The site on this MarR-type helix-turn-helix protein from Oceanospirillaceae posed a mixed chemical problem. Its helices presented nonpolar side chains close to arginines and acidic residues, so a binder had to cover oily surface without burying unpaired charges. The starting binder was a nanobody.

Target: MNHDANPGFLFADIGRLMRQRFQQQLDHSELTYAQARALIYISRYPGSRQVELAELMEIQPITLARLIDLLQQQQLVERRADPRDRRAYRLHTTAAAQNPLQQIRQIGAGIYEQMMDGLDARQRDELASSLVQIRSNLSGSQTPASTHPEPQPI

Starting nanobody: QVQLVESGGGLVQAGDSLRLSCAASGRTNTLAAMAWFRQAPGKEREFVAAIDLEGGGTYYADSVRGRFTISKDNAKNTVNLRMNSLKSEDTAIYYCAATYAFWWLIDFKPKDYNYWGQGTQVTVSS

In silico complex, binder last:
């Protein structure tokens, strides 16, 4: 098997390398990689319940609960009562999260630039189009409400 | 592959409201986010607002937060920018933009967006 040319192995390796780079650049941050990832998901899916967000993130509910507790202690997220179920909470980012989220996006944009070094504009566009189609093929059999928008190897 | 068309620009007085629309066509099911940027004469194109097309999360530049609202039409493929309490410094060409990039790999810079509209002029007179 030519593992260097197999796209499946490359997806896994690239995902691992991207995560390592992101974690290294967070070393001087108050947020761990897991906390940063949770903050980003809450910002993308405001008003989600914890169980819904854990499914989207593909992590255990207890793991997410711990991350949310840490983020709430830092005043970056808040739990709001669900008007339809008083025992449930809906998750939101706070105004204080805007600067940390900006810093997280700057790290991601830098990693993306490093990844794409040596590819011209046409190559980058063709790659993105192909990856979007591949993601669509894998998620097209799911209901739209439960599908994940981006397959990330993390 | 994706075409973006803005509408709703015009001349208004300070304090007025205006609503811009951006219609997307083509392979729109591949889009992850849409945004508005603006460019005043002699300035660089700057971020105004963005919306995550799946999760609905919204993002605003500090200069417009609380005055502008980005939203997605339930009819799909249309993103709106409601601009309230307009100021003369809001005068610019407003551009619709779209991307299919990973949501945590973008920083709301023009280079992060794959598709652009032609722009619509907004002029706020005092």
């Amino acid at each position: 098997m030519n593992h260097d040319a197999n796209p499946g192995f490359l997806f896994a390796d690239i995902g691992r390398l991207m995560r390592q780079r992101f974690q290294q650049q967070l070393d001087h941050s108050e947020l761990t990689y897991a906390q940063a990832r949770a903050l980003i998901y809450i910002s993308r899916y405001p008003g989600s319940r914890q169980v819904e967000l854990a499914e989207l993130m593909e992590i255990q509910p207890i793991t997410l609960a711990r991350l949310i507790d840490l983020l709430q202690q830092q005043q970056l997220v808040e739990r709001r009562a669900d008007p339809r179920d008083r025992r449930a909470y809906r998750l939101h980012t706070t105004a204080a999260a805007q600067n940390p989220l900006q810093q997280i996006r700057q790290i991601g944009a830098g990693i993306y630039e490093q990844m794409m070094d040596g590819l011209d504009a046409r190559q980058r566009d063709e790659l993105a189009s192909s990856l979007v189609q591949i993601r669509s093929n894998l998620s097209g059999s799911q209901t739209p409400a439960s599908t994940h928008p981006e397959p990330q190897p993390i | 592959q994706v075409q973006l068309v803005e509408s709703g620009g015009g001349l208004v007085q300070a304090g007025d409201s205006l609503r811009l629309s951006c219609a997307a066509s083509g392979r729109t099911n591949t889009l992850a986010a849409m945004a508005w940027f603006r460019q005043a004469p002699g300035k660089e194109r700057e971020f105004v607002a963005a919306i995550d097309l799946e999760g609905g999360g919204t993002y605003y530049a500090d200069s417009v937060r609380g005055r502008f609202t980005i939203s997605k039409d339930n009819a799909k493929n249309t993103v709106n920018l409601r601009m309230n309490s307009l100021k003369s410094e809001d005068t610019a060409i407003y551009y619709c933009a779209a991307t299919y990039a990973f949501w945590w790999l973008i920083d709301f810079k023009p280079k992060d967006y794959n598709y652009w509209g032609q722009g619509t002029q907004v002029t706020v007179s005092s």

All structures were computed, and the binding changes came from a model's assessment of each interface, not from measurement. Numbering is sequential along each chain rather than by an antibody scheme, and residues are the binder's unless labelled as the target's.

## Step 1: F102M/W103D/W104F

In CDR3, W103 lay against target I40 and R44, W104 met target F22 and I40, and F102 had no steady partner. Replacing all three was predicted to be a large setback. The variant could not be placed confidently, perhaps because of the smaller ring at 104 or the new charge near target I40.

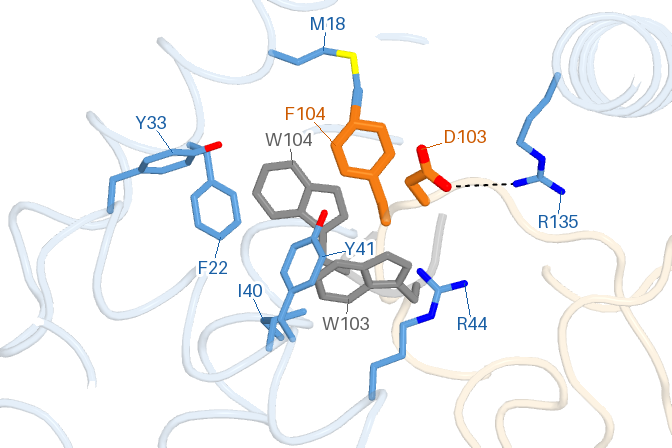
W104F and W103D near target F22, I40 and R44, with old side chains gray, new ones orange and target residues blue. Here and below, any dashes link polar atoms that lie close in one sampled model; a bond that most other predictions lack is treated as absent in the text.

## Step 2: G56P/Y100S/I106L

Y100 hydrogen-bonded to target D125 and covered target A128 and V132, while G56 grazed target R44 and P46, and I106 grazed target R105. With these replaced, the starting design was expected to remain much the better binder. No reliable complex emerged. Serine may have been too short, or proline may have distorted CDR2.

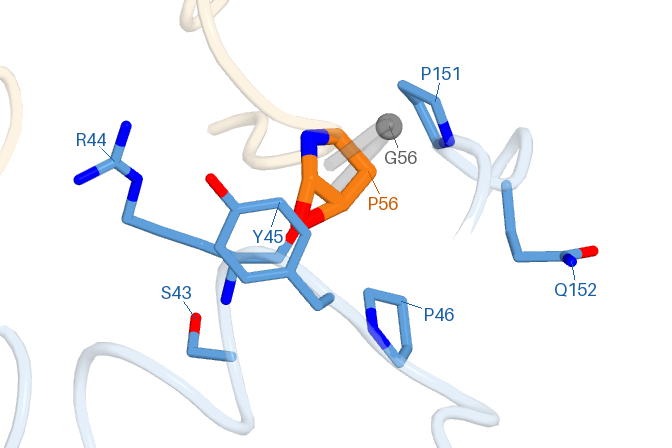
G56P beside target S43, R44, Y45 and P46.

## Step 3: D52N/F102W

D52 in CDR2 formed a salt bridge with target R44, whereas F102 lacked a consistent contact. The sequence containing D52N/F102W was predicted to bind far more loosely. Its placement was uncertain, plausibly because asparagine cannot balance arginine's charge, although the tryptophan could have contributed.

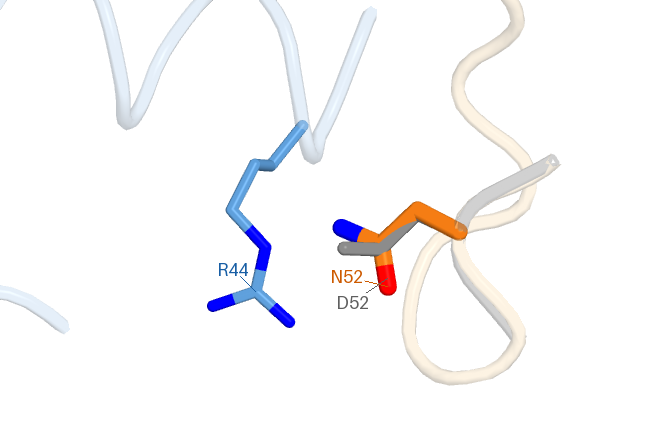
D52N beside target R44, overlaid on the earlier pose.

## Step 4: E54F/W104S/D107G

E54 rested on target Y45, W104 on target F22 and I40, and D107 on target Q106. This set was likely a severe setback. The model found no convincing arrangement, and losing tryptophan's broad nonpolar face was one possible cause.

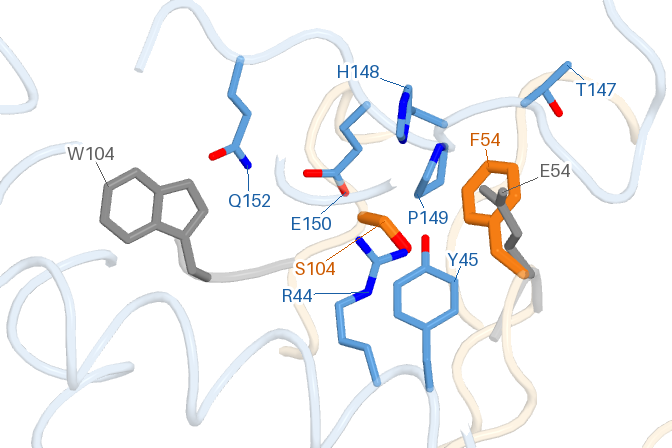
W104S and E54F overlaid on the earlier pose, with target R44 and Y45.

## Step 5: T30W/E54W/A101Y

T30 in CDR1 touched target V132, E54 touched target Y45, and A101 had no stable partner. Had these replacements gone ahead, predicted binding would have fallen far below that of the starting design. The complex was unresolved, possibly because three large rings crowded the interface.

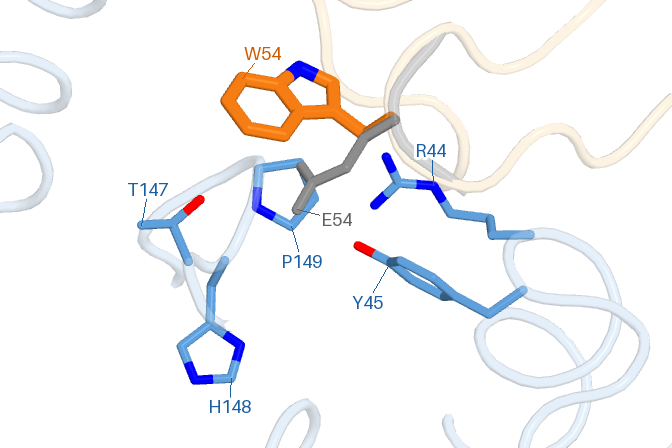
E54W near target R44 and Y45, superimposed on the earlier pose.

## Step 6: G55I/Y59R/I106R

G55 and Y59 lightly touched the target's S43 to P46 stretch, and Y59 and I106 brushed target R105. The resulting sequence bound far more weakly in the prediction. It had no dependable pose; the added arginines may have been repelled by target R44 and R105.

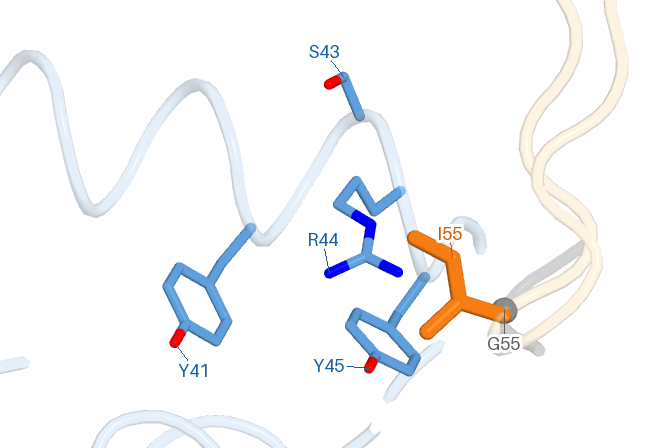
G55I near target S43, R44 and Y45, overlaid on the earlier pose.

## Step 7: T30I/L105Y

T30 sat against target V132, and L105 in CDR3 against target M18. The pair was a predicted improvement and became the best design so far. Both contacts survived, and Y105 also reached target G108. Glycine leaves room on a helix for a flat ring, which may explain the gain, though the more hydrophobic I30 could have shared in it.

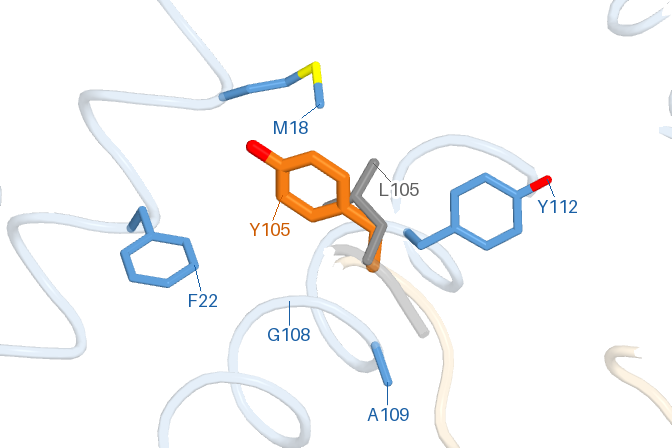
L105Y among target M18, F22, G108 and Y112.

## Step 8: R27K/F102I/Y105W

R27 skimmed target S129 and Q133, F102 now lay on target Y112 and L131, and Y105 covered target M18 and G108. With these replacements, the best design so far was roughly matched in predicted binding, and it was retained. K27 and I102 held no steady contacts, while W105 added target I111 and Y112 and a backbone hydrogen bond to target A109. Gains and losses may have cancelled.

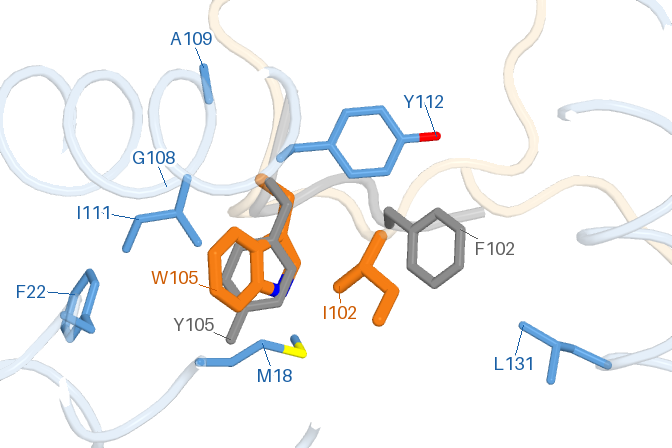
Y105W and F102I with target M18, G108, I111, Y112 and L131.

## Step 9: G55A/F102I/I106V

G55 grazed target R44, Y45 and P46, F102 met target Y112 and L131, and I106 brushed target R105 and A109. This sequence was predicted to bind much more loosely. I102 lost its partners, and V106 only skimmed target R105. A55 pressed against target R44 and Y45, while D52 stopped packing against the former and E54 lost the latter, suggesting that even a methyl group displaced its neighbours.

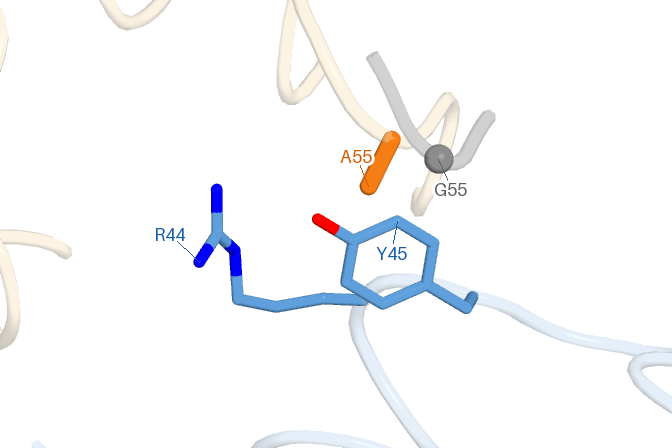
G55A beside target R44 and Y45.

## Step 10: N29V/I30V/K111R

N29 grazed target V132, I30 rested on it, and K111 formed a salt bridge with target E113. The combination was likely a major setback. No trustworthy pose resulted, and the contacts did not explain why such modest changes cost so much.

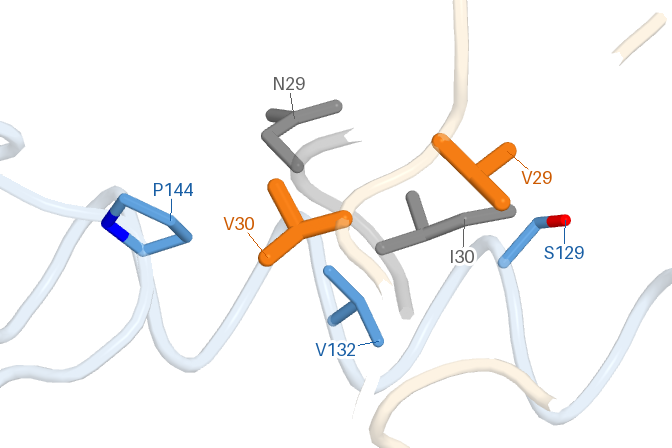
I30V and N29V near target S129 and V132, overlaid on the earlier pose.

## Step 11: W103G/Y105F/D112S

W103 leaned on target R44, Y105 covered target M18 and G108, and D112 had no regular partner. With these replacements made, the best design so far was outperformed in the prediction, and all three were carried forward.

G103 only grazed target R44, F105 kept target G108, and S112 stayed free. Elsewhere, W104 gained target Y33, A101 gained target Y112 and I30 gained target S129, while the K111 salt bridge and a G56 backbone hydrogen bond to target R44 disappeared. Removing the bulky W103 may have let CDR3 settle differently, but its effect was not isolated.

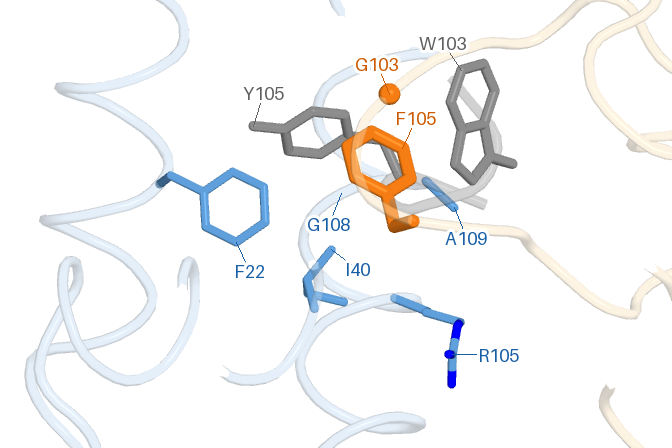
Y105F and W103G with target F22, I40 and G108, the old binder overlaid on the new pose.

## Step 12: G56Y/A101W/F105H

G56 brushed target R44 and P46, A101 sat against target Y112, and F105 lay over target G108. The new sequence bound far less tightly in the model. Y56 gained packing against target P46, but W101 and H105 made only glancing contacts. D52 lost its packing against target R44, and Y59 its hydrogen bond to the target S43 backbone. Tryptophan was perhaps too large, and histidine too polar.

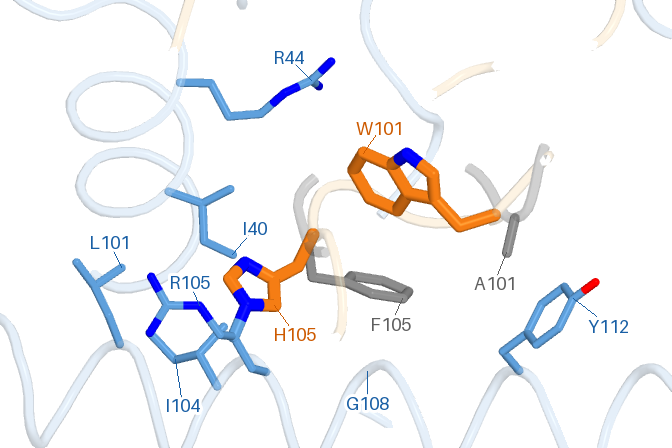
F105H and A101W near target R44, R105, G108 and Y112.

## Step 13: Y100N/F105S/D107N

Y100 lay along target R124, D125 and A128, F105 on target G108, and D107 on target A109. Replacing them was a large predicted setback. N100 hydrogen-bonded to target Y112 and D125, but S105 disengaged, N107 touched only lightly, and F108 shifted from target R105 to target Q102. The added hydrogen bonding apparently could not offset the lost packing.

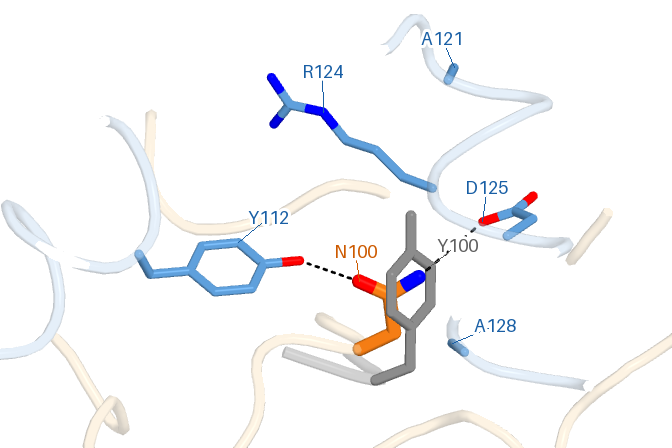
Y100N with target Y112, R124, D125 and A128.

## Step 14: G55F/Y100Q/W104M

G55 bordered target R44 to P46, Y100 hydrogen-bonded to target D125, and W104 nestled among target F22, Y33, A36, R37, I40 and I104. Against this variant, the best design so far was expected to stay far ahead. No confident placement emerged. Flexible methionine may have filled the pocket poorly, though either other replacement could have contributed.

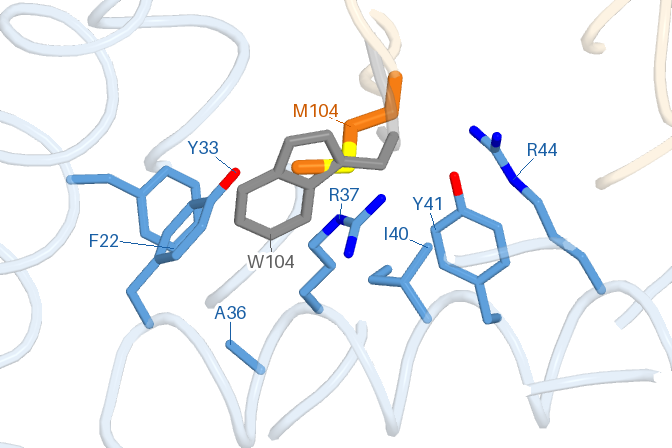
W104M among target F22, Y33, A36, R37 and I40.

## Step 15: E54D/G57D/F102I

E54 now formed a salt bridge with target R44 and a hydrogen bond to target Y45. G57 bonded backbone to backbone with target R44, and F102 again lacked a steady partner. The altered sequence was computed to bind far more loosely. Its pose was uncertain; a side chain at 57 or shorter reach at 54 may have disrupted CDR2's fit.

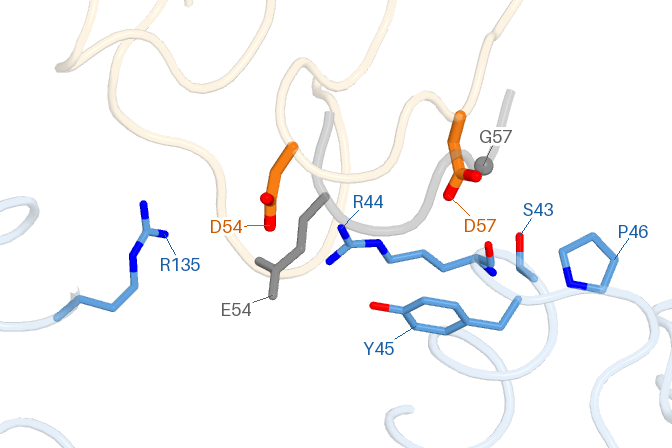
E54D and G57D near target R44, Y45 and R135.

## Step 16: Y100H/F102G/I106L

Y100 contacted target R124, D125 and A128, F102 had no lasting contact, and I106 brushed target R105. The set was likely an improvement and was kept. H100 preserved tyrosine's contacts, including the hydrogen bond to target D125, while G102 grazed target R44 and L106 grazed target R105. F105 gained packing against target M115, and E54 against target R44. Shedding an idle ring may have eased the loop's fit, although the three effects were inseparable.

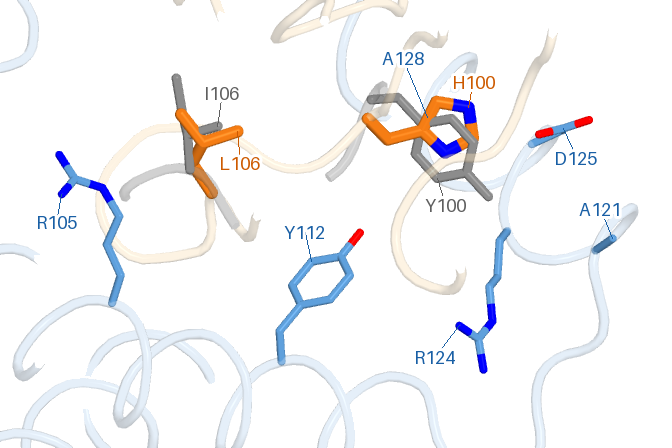
Y100H and I106L with target R105, R124, D125 and A128.

## Step 17: I30Y/G57F

I30 rested on target A128 and S129, and G57 hydrogen-bonded to the target R44 backbone. Had this pair been adopted, predicted binding would have fallen far short of the best design so far. The variant could not be positioned reliably, perhaps because one or both sites lacked room for a ring.

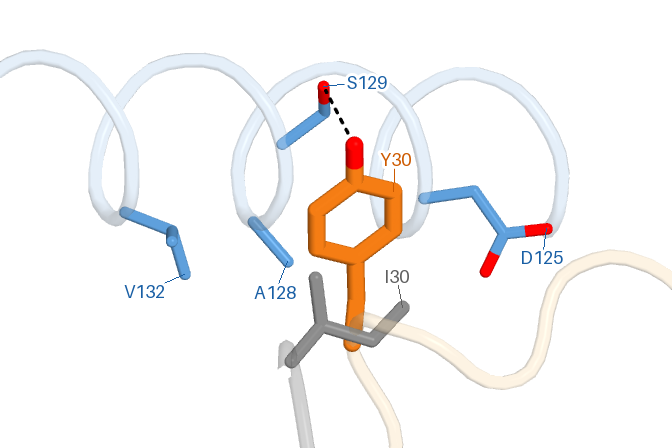
I30Y near target D125, A128, S129 and V132.

## The resulting interface

The best design overall came from step 16. It carried T30I/Y100H/F102G/W103G/L105F/I106L/D112S and was predicted to bind far better than the start, with a confidently modelled interface.

Final nanobody: QVQLVESGGGLVQAGDSLRLSCAASGRTNILAAMAWFRQAPGKEREFVAAIDLEGGGTYYADSVRGRFTISKDNAKNTVNLRMNSLKSEDTAIYYCAATHAGGWFLDFKPKSYNYWGQGTQVTVSS

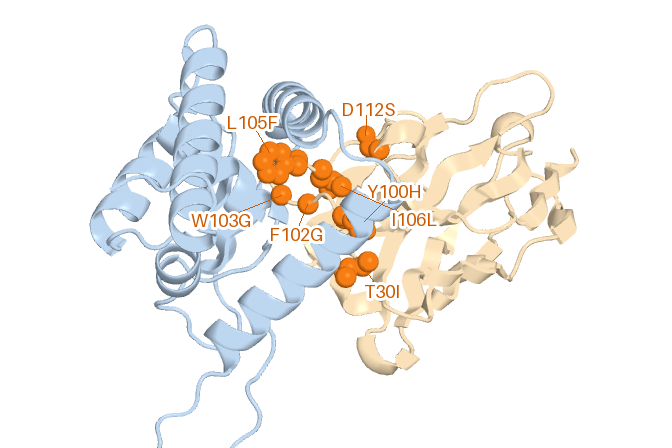
The final complex, with the target pale blue, the binder pale orange and side chains that differ from the start as orange spheres.

The predictions favored two aromatic anchors in CDR3: tryptophan at 104, in the pocket around target F22, Y33 and I40, and a large hydrophobic ring at 105, over target M18, G108, Y112 and M115. Position 100 did best with a ring able to hydrogen-bond to target D125. Small residues suited 101 to 103, and isoleucine suited 30.

On the polar side, the favored design held target R44 through acidic D52 and the G57 backbone, and paired E54 with target R135. Y59 and F108 lay against target R105, while R65 hydrogen-bonded to target Q98 and Y115 to target D125.

The predictions disfavored variants that replaced glycines 55 to 57, neutralized D52, put bulky rings at 30 or 101, shrank W104, or placed small polar residues at 105. Because every step combined replacements, these preferences for individual positions remained inferences.